A binder for this site on a zinc-ribbon domain-containing protein from Anaerolineaceae faces a mixed surface. Aromatic and aliphatic side chains lie among arginines and acidic residues, so covering the greasy patches means also accommodating the charges beside them.

Target sequence: MITHFCPHCWAEIPAKSVVCPHCGADLSGFEAETFEDKLLEALHHSLPERRIMAAQILGNIQSRRAVPLFEQILQSEEKDFFFLRAVLLSLAKINPPQCRLWLERAAQHPSILVSRFAQELLARLDRGQPLDEWERHLG

Starting minibinder, 67 residues: SSEATERRVAREYSRGYTPEEVFEAARAALQAEDFERGEALMLFILNVMSDAGPEMRRRVRELLQQY

Predicted structure:
Amino acid sequence: MITHFCPHCWAEIPAKSVVCPHCGADLSGFEAETFEDKLLEALHHSLPERRIMAAQILGNIQSRRAVPLFEQILQSEEKDFFFLRAVLLSLAKINPPQCRLWLERAAQHPSILVSRFAQELLARLDRGQPLDEWERHLG
Amino acid sequence: SSEATERRVAREYSRGYTPEEVFEAARAALQAEDFERGEALMLFILNVMSDAGPEMRRRVRELLQQY
């Protein structure tokens, strides 16, 4: 198995792909840890859509290494709603022991958009509803 | 729910609207404190409308930061 995401274009692709069906990149030399490293770095990318995509993919691949970075973002002066949304959703997908604490803090966020999303996410978790239905592609 | 609102917005704006028209509808919804509708309209611009260029996408993100 090589990847669920193309490390070149970040499109979701069939497992064990050796050529990306979306961008044509040669994936035969793929290194999962190198891709995860690039995604972790991209959480600070200057382009908002790259940061958002990195957060989404890190949640989908269950990156435990992303958790402290997500926590730092949630404690920062970050104001981009869609980036914060992607961080919260991905934190919930990873589901570390501190997940609910961060969602409850986000439910008190000064942005009404962030707080409403965190409240809906908490309600979904309380009802045992799947999280992957909420994934939205931005940018 | 947010999913239902997103589907309603997609039906309402499925054809014949420009990104600017949808942006103005979203701004009006946010000003009226209809945050669920405003968010859904902004997501429609970003995720569905292929003619929304980089400047429109920047304006969407900047407007959302006010809320």

Every structure and every effect on binding described here comes from computation, not experiment.

The starting design meets the target mainly through its third and fourth helices and its C-terminal residue. It is the first incumbent, meaning the best design so far. Each candidate is made from the incumbent and compared with it, and its changes carry forward only if it wins.

The first candidate changes E to W at position 39 and M to V at position 42, and scores far below the incumbent. In helix 3, E39 rests against target F81 and forms salt bridges with R85 and R116, while M42 grazes target F82. Tryptophan cannot replace those charge pairs, but the candidate has no reliable modelled placement, and either change could be responsible.

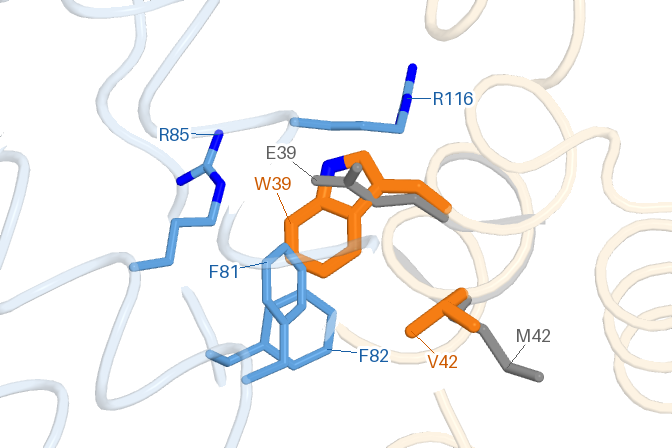
E to W at 39 and M to V at 42, overlaid on the incumbent's pose, with old side chains gray, new ones orange, and target F81, F82, R85 and R116 blue. The close-ups each come from a single predicted structure, whose polar contacts are dashed; the discussion ignores those that don't recur across predictions.

Changing E to D at position 39 gives a poorer predicted binder. Aspartate keeps the negative charge but is one methylene shorter. Reach toward the target's arginines and F81 may therefore matter, although the new contacts are too uncertain to confirm this.

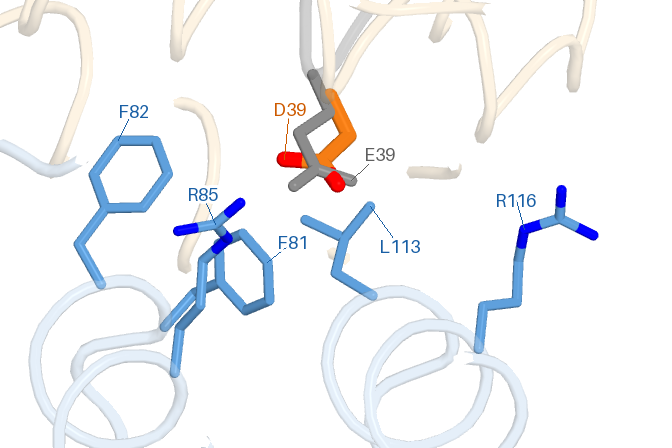
E to D at 39, with target F81, F82, R85, L113 and R116.

With Y to L at position 67, the design is far less likely to bind, by the model. The terminal Y67 makes backbone hydrogen bonds to target S111 and I112 and lies against L113. Leucine has the same backbone, so the tyrosine side chain may be what seats this end, though no dependable pose emerges for comparison.

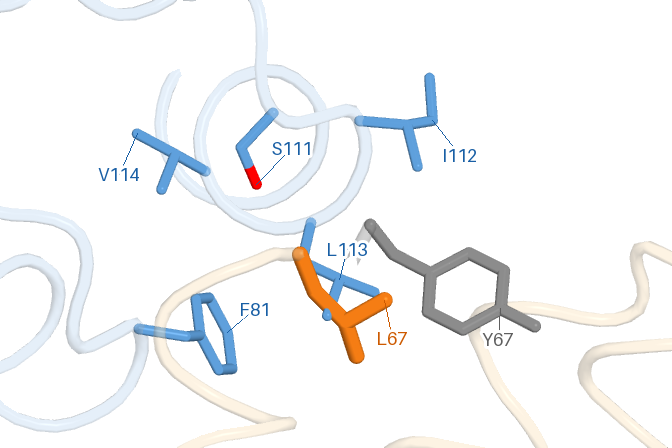
Y to L at 67, overlaid on the incumbent's pose beside target S111, I112 and L113.

The next candidate combines E to P at position 3 with F to W at position 35, and scores far above the incumbent. In helix 1, E3 pairs with target R124 but sits near the like-charged E133. Proline instead nestles against both and W134, plausibly easing repulsion. In helix 3, W35 covers target I112, L113 and R116, as F35 does, with a larger ring system.

Elsewhere, binder S1 gains a backbone hydrogen bond to target W134, and binder E6 and E36 gain salt bridges to R85 and R116, respectively. Neither change can be credited alone, and both carry forward.

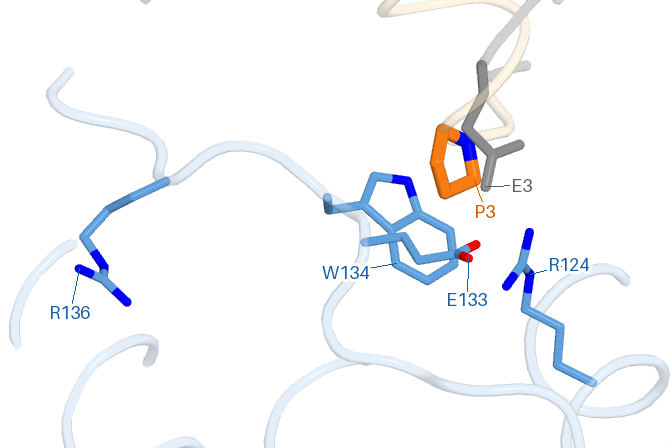
E to P at 3, with target R124, E133 and W134.

Changing R to I at position 61 and Y to Q at position 67 makes a much poorer predicted binder. Isoleucine cannot keep the salt bridge from R61, in helix 4, to target D80, and glutamine offers no ring to target L113. Both losses could matter, but the model cannot place this candidate with confidence.

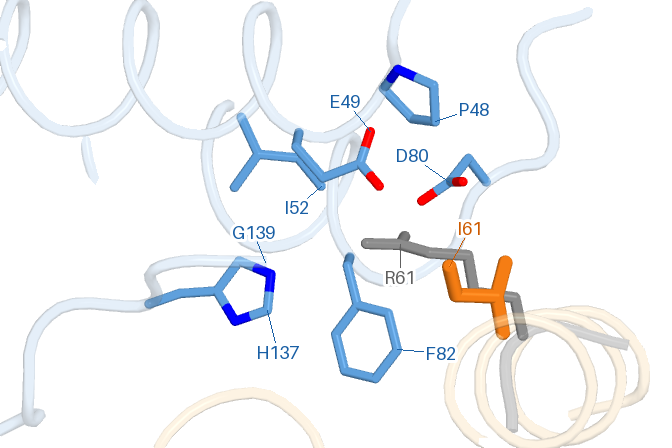
R to I at 61, overlaid on the incumbent's pose near target P48, E49, D80 and F82.

A candidate with E to P at position 36 and E to R at position 39 is predicted to bind far worse. These glutamates pair with target R116 and R85, respectively. Proline may distort helix 3, and arginine would face a like charge, though without a trustworthy pose both explanations remain inferences.

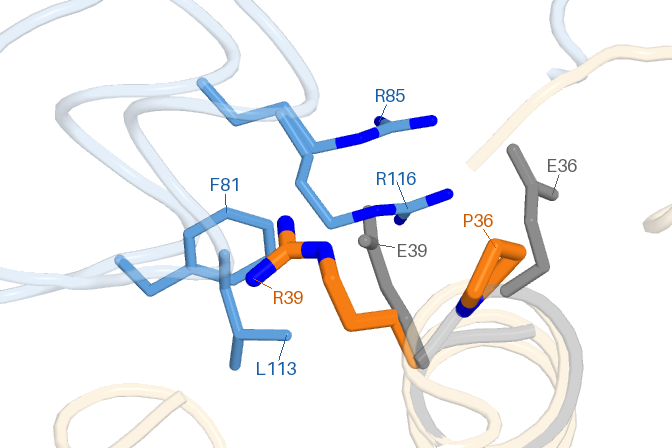
E to P at 36 and E to R at 39, overlaid on the incumbent's pose near target R85 and R116.

Changing V to N at position 48 yields a better predicted binder, which becomes the incumbent. This helix 3 position turns from nonpolar to polar, but neither side chain touches the target consistently, so the contacts do not explain the gain.

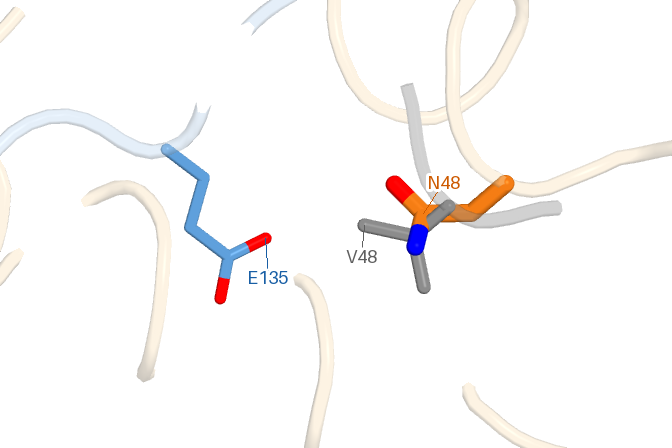
V to N at 48, with target E135.

With E to D at position 36, the candidate scores about level with the incumbent, which stays. E36 pairs with target R116 but also lies near the acidic E120, whereas aspartate only brushes R116. The lost attraction and the relieved repulsion may roughly cancel.

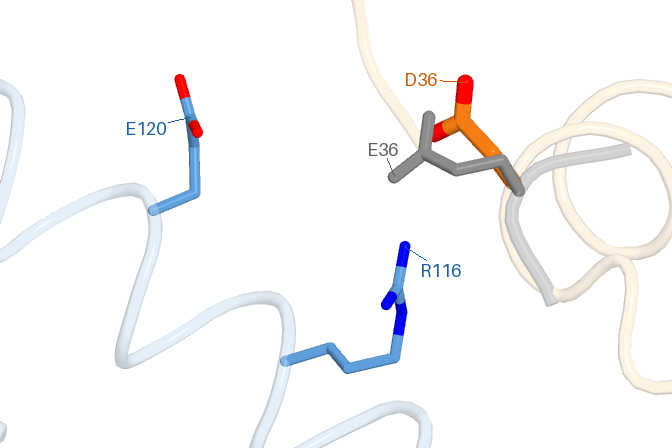
E to D at 36, with target R116 and E120.

The change of M to Y at position 42 scores below the incumbent. Both side chains only skim target F82, so the added ring earns no real aromatic packing. The contacts give no clear reason for the decline.

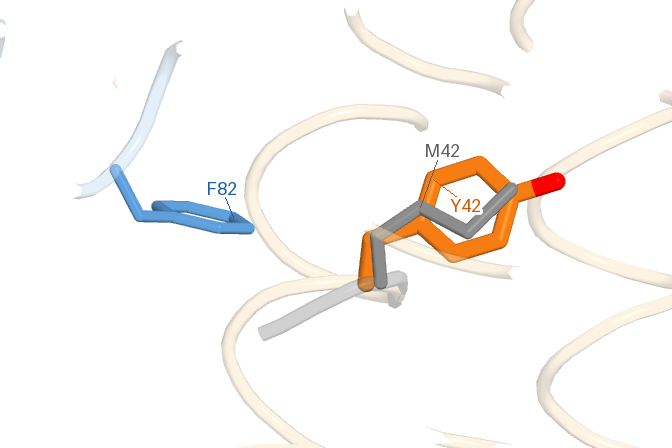
M to Y at 42, with target F82.

Changing L to I at position 30 leaves the design much less likely to bind, by the model. L30, in helix 2, has a glancing contact with target L113 that isoleucine lacks, and binder R61 also loses a salt bridge to target E49. Branching nearer the backbone might disturb the binder's own packing, since the local contact seems too slight to explain so large a drop.

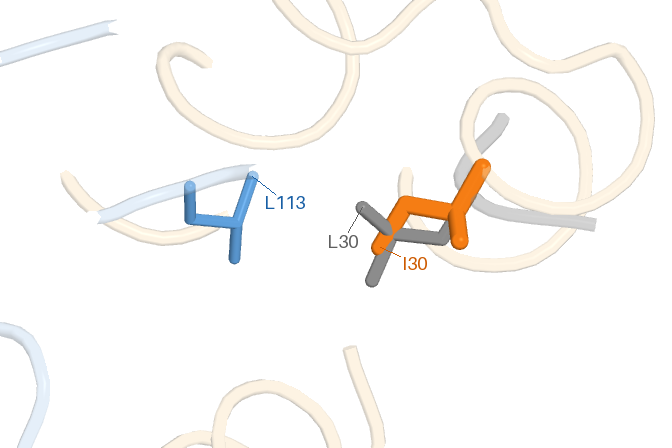
L to I at 30, with target L113.

Together, W to D at position 35 and Y to V at position 67 score far below the incumbent. Both aromatic residues lie on the target patch around I112 and L113. A small acid and a short branched side chain would probably cover it poorly, but the pose is uncertain and the two effects cannot be separated.

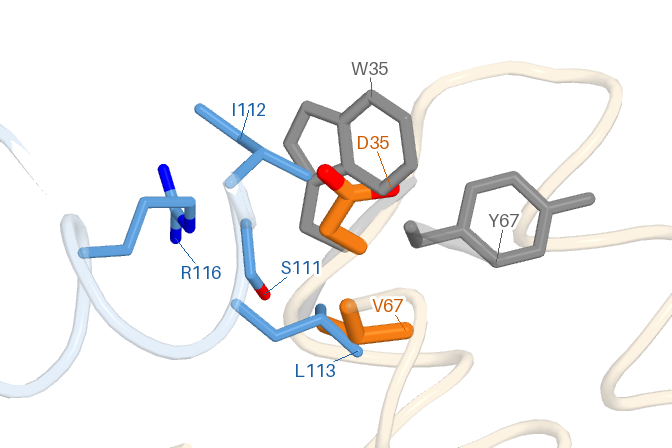
W to D at 35 and Y to V at 67, overlaid on the incumbent's pose by target S111, I112, L113 and R116.

After a change of E to R at position 6, the design is predicted to bind far worse. The salt bridge from helix 1 to target R85 gives way to two neighboring positive charges. Arginine does touch target W134 and L138 and hydrogen-bonds to the W134 backbone, but these additions apparently cannot make up the difference.

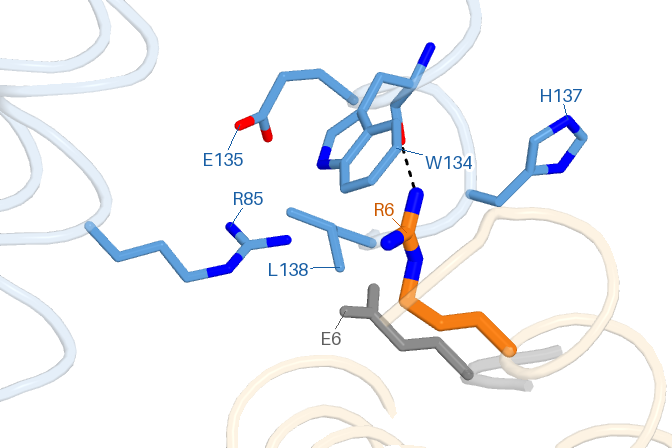
E to R at 6, with target R85, W134 and L138.

Changing E to Q at position 6 also gives a much poorer predicted binder. Glutamine is similar in size but neutral, and makes only faint contact with target R85 and W134. Taken with the arginine result, this suggests that losing the negative charge is costly even when no repulsion is added.

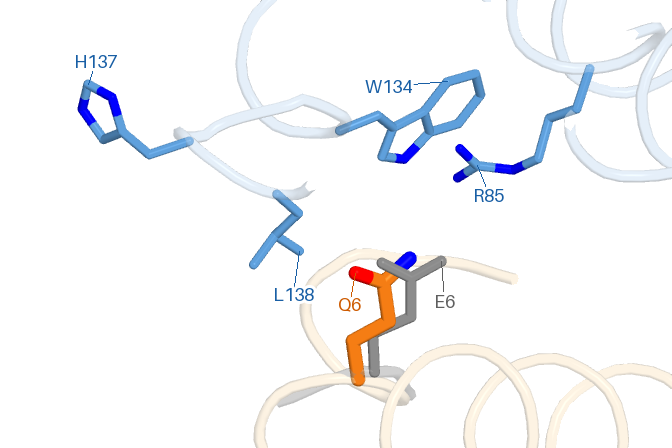
E to Q at 6, with target R85 and W134.

The candidate with S to Q at position 1 scores far below the incumbent. The backbone hydrogen bond to target W134 disappears, glutamine merely grazes target R124, and binder R7 ends up near the like-charged target R136. A small residue may let the N-terminus settle where its backbone can bond.

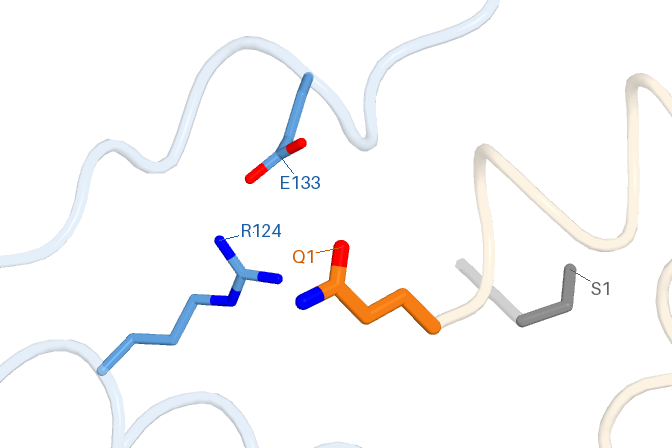
S to Q at 1, with the old binder overlaid on the new pose near target R124 and E133.

With E to Q at position 39, the design is less likely to bind, by the model. Glutamine still lies against target F81 and adds L113, but the salt bridge to R85 is gone, as is that between binder E36 and target R116. Since aspartate keeps the charge and glutamine the length, and each falls short, this position appears to need both.

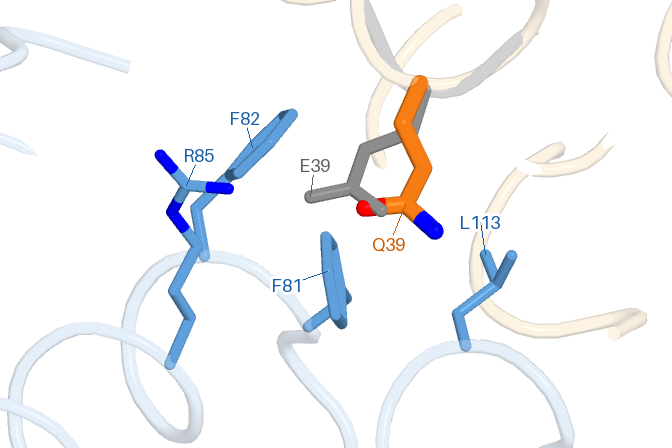
E to Q at 39, with target F81, R85 and L113.

Pairing P to E at position 3 with Q to E at position 65 produces a far poorer predicted binder. E3 regains its salt bridge to target R124, but binder S1 loses its hydrogen bond to W134. In helix 4, E65 keeps the contact with target K79 while bringing a negative charge beside D80. Either end of the binder could account for the drop.

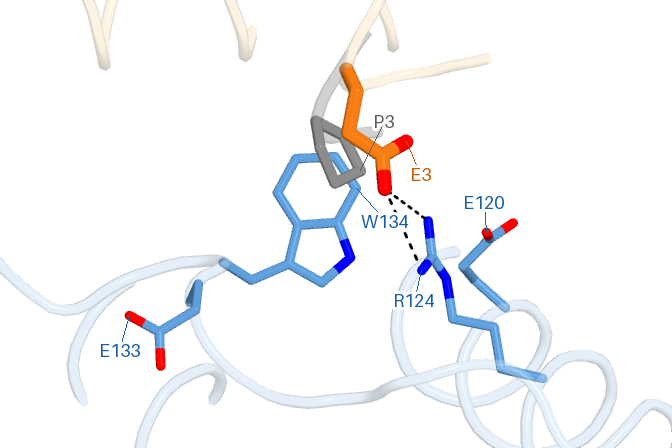
P to E at 3, with target R124, E133 and W134.

Changing L to A at position 64 scores above the incumbent and is kept. In helix 4, leucine touches target F81, F82 and L113, while alanine retains only the two phenylalanines. Binder V60 and R61 now reach target F82, and binder L43 reaches R85, although W35 loses target L113 and N47 loses its hydrogen bond to target L138. The smaller side chain may let its neighbors settle more closely around F82.

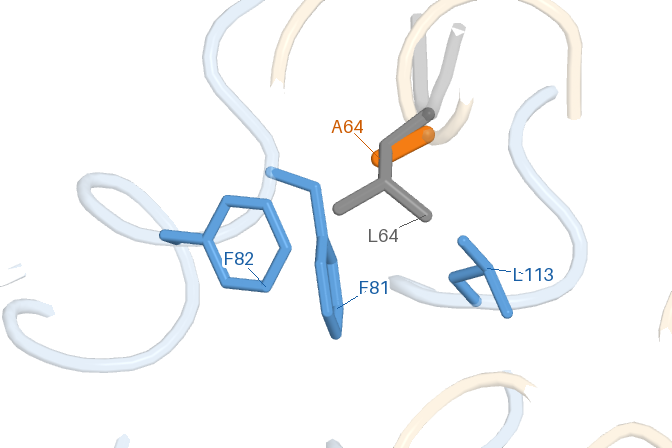
L to A at 64, with target F81, F82 and L113.

This candidate is the best overall and is predicted to bind far better than the start. It carries E to P at position 3, F to W at position 35, V to N at position 48 and L to A at position 64.

Final sequence: SSPATERRVAREYSRGYTPEEVFEAARAALQAEDWERGEALMLFILNNMSDAGPEMRRRVRELAQQY

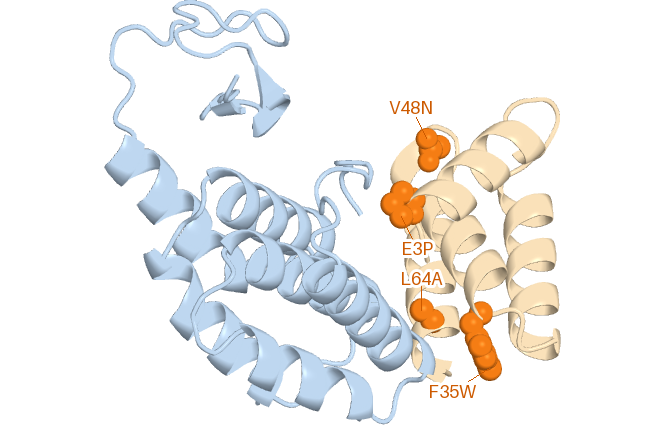
The final complex, with the target pale blue, the binder pale orange, and side chains that differ from the start as orange spheres.

For this target, the predictions favor a close nonpolar fit over its F81 and F82, supplied by binder M42, L43, L46, V60 and a small residue at 64. They favor aromatic residues at binder positions 35 and 67 over target I112 and L113, and glutamates at 6 and 39 facing target R85. Position 36, near target R116, accepts either acid, while binder R61 pairs with target E49 and D80. Near target W134, the preferred N-terminus has S1 and P3, although proline's benefit is seen only together with W35. L30 and N48 are also favored, for reasons the contacts leave open.

The predictions argue against neutralizing or reversing the charges facing target R85, shortening binder E39, replacing Y67 with a nonaromatic residue, or putting glutamine at position 1 or tyrosine at 42. Matched charges and a snug fit appear to count for more here than added bulk.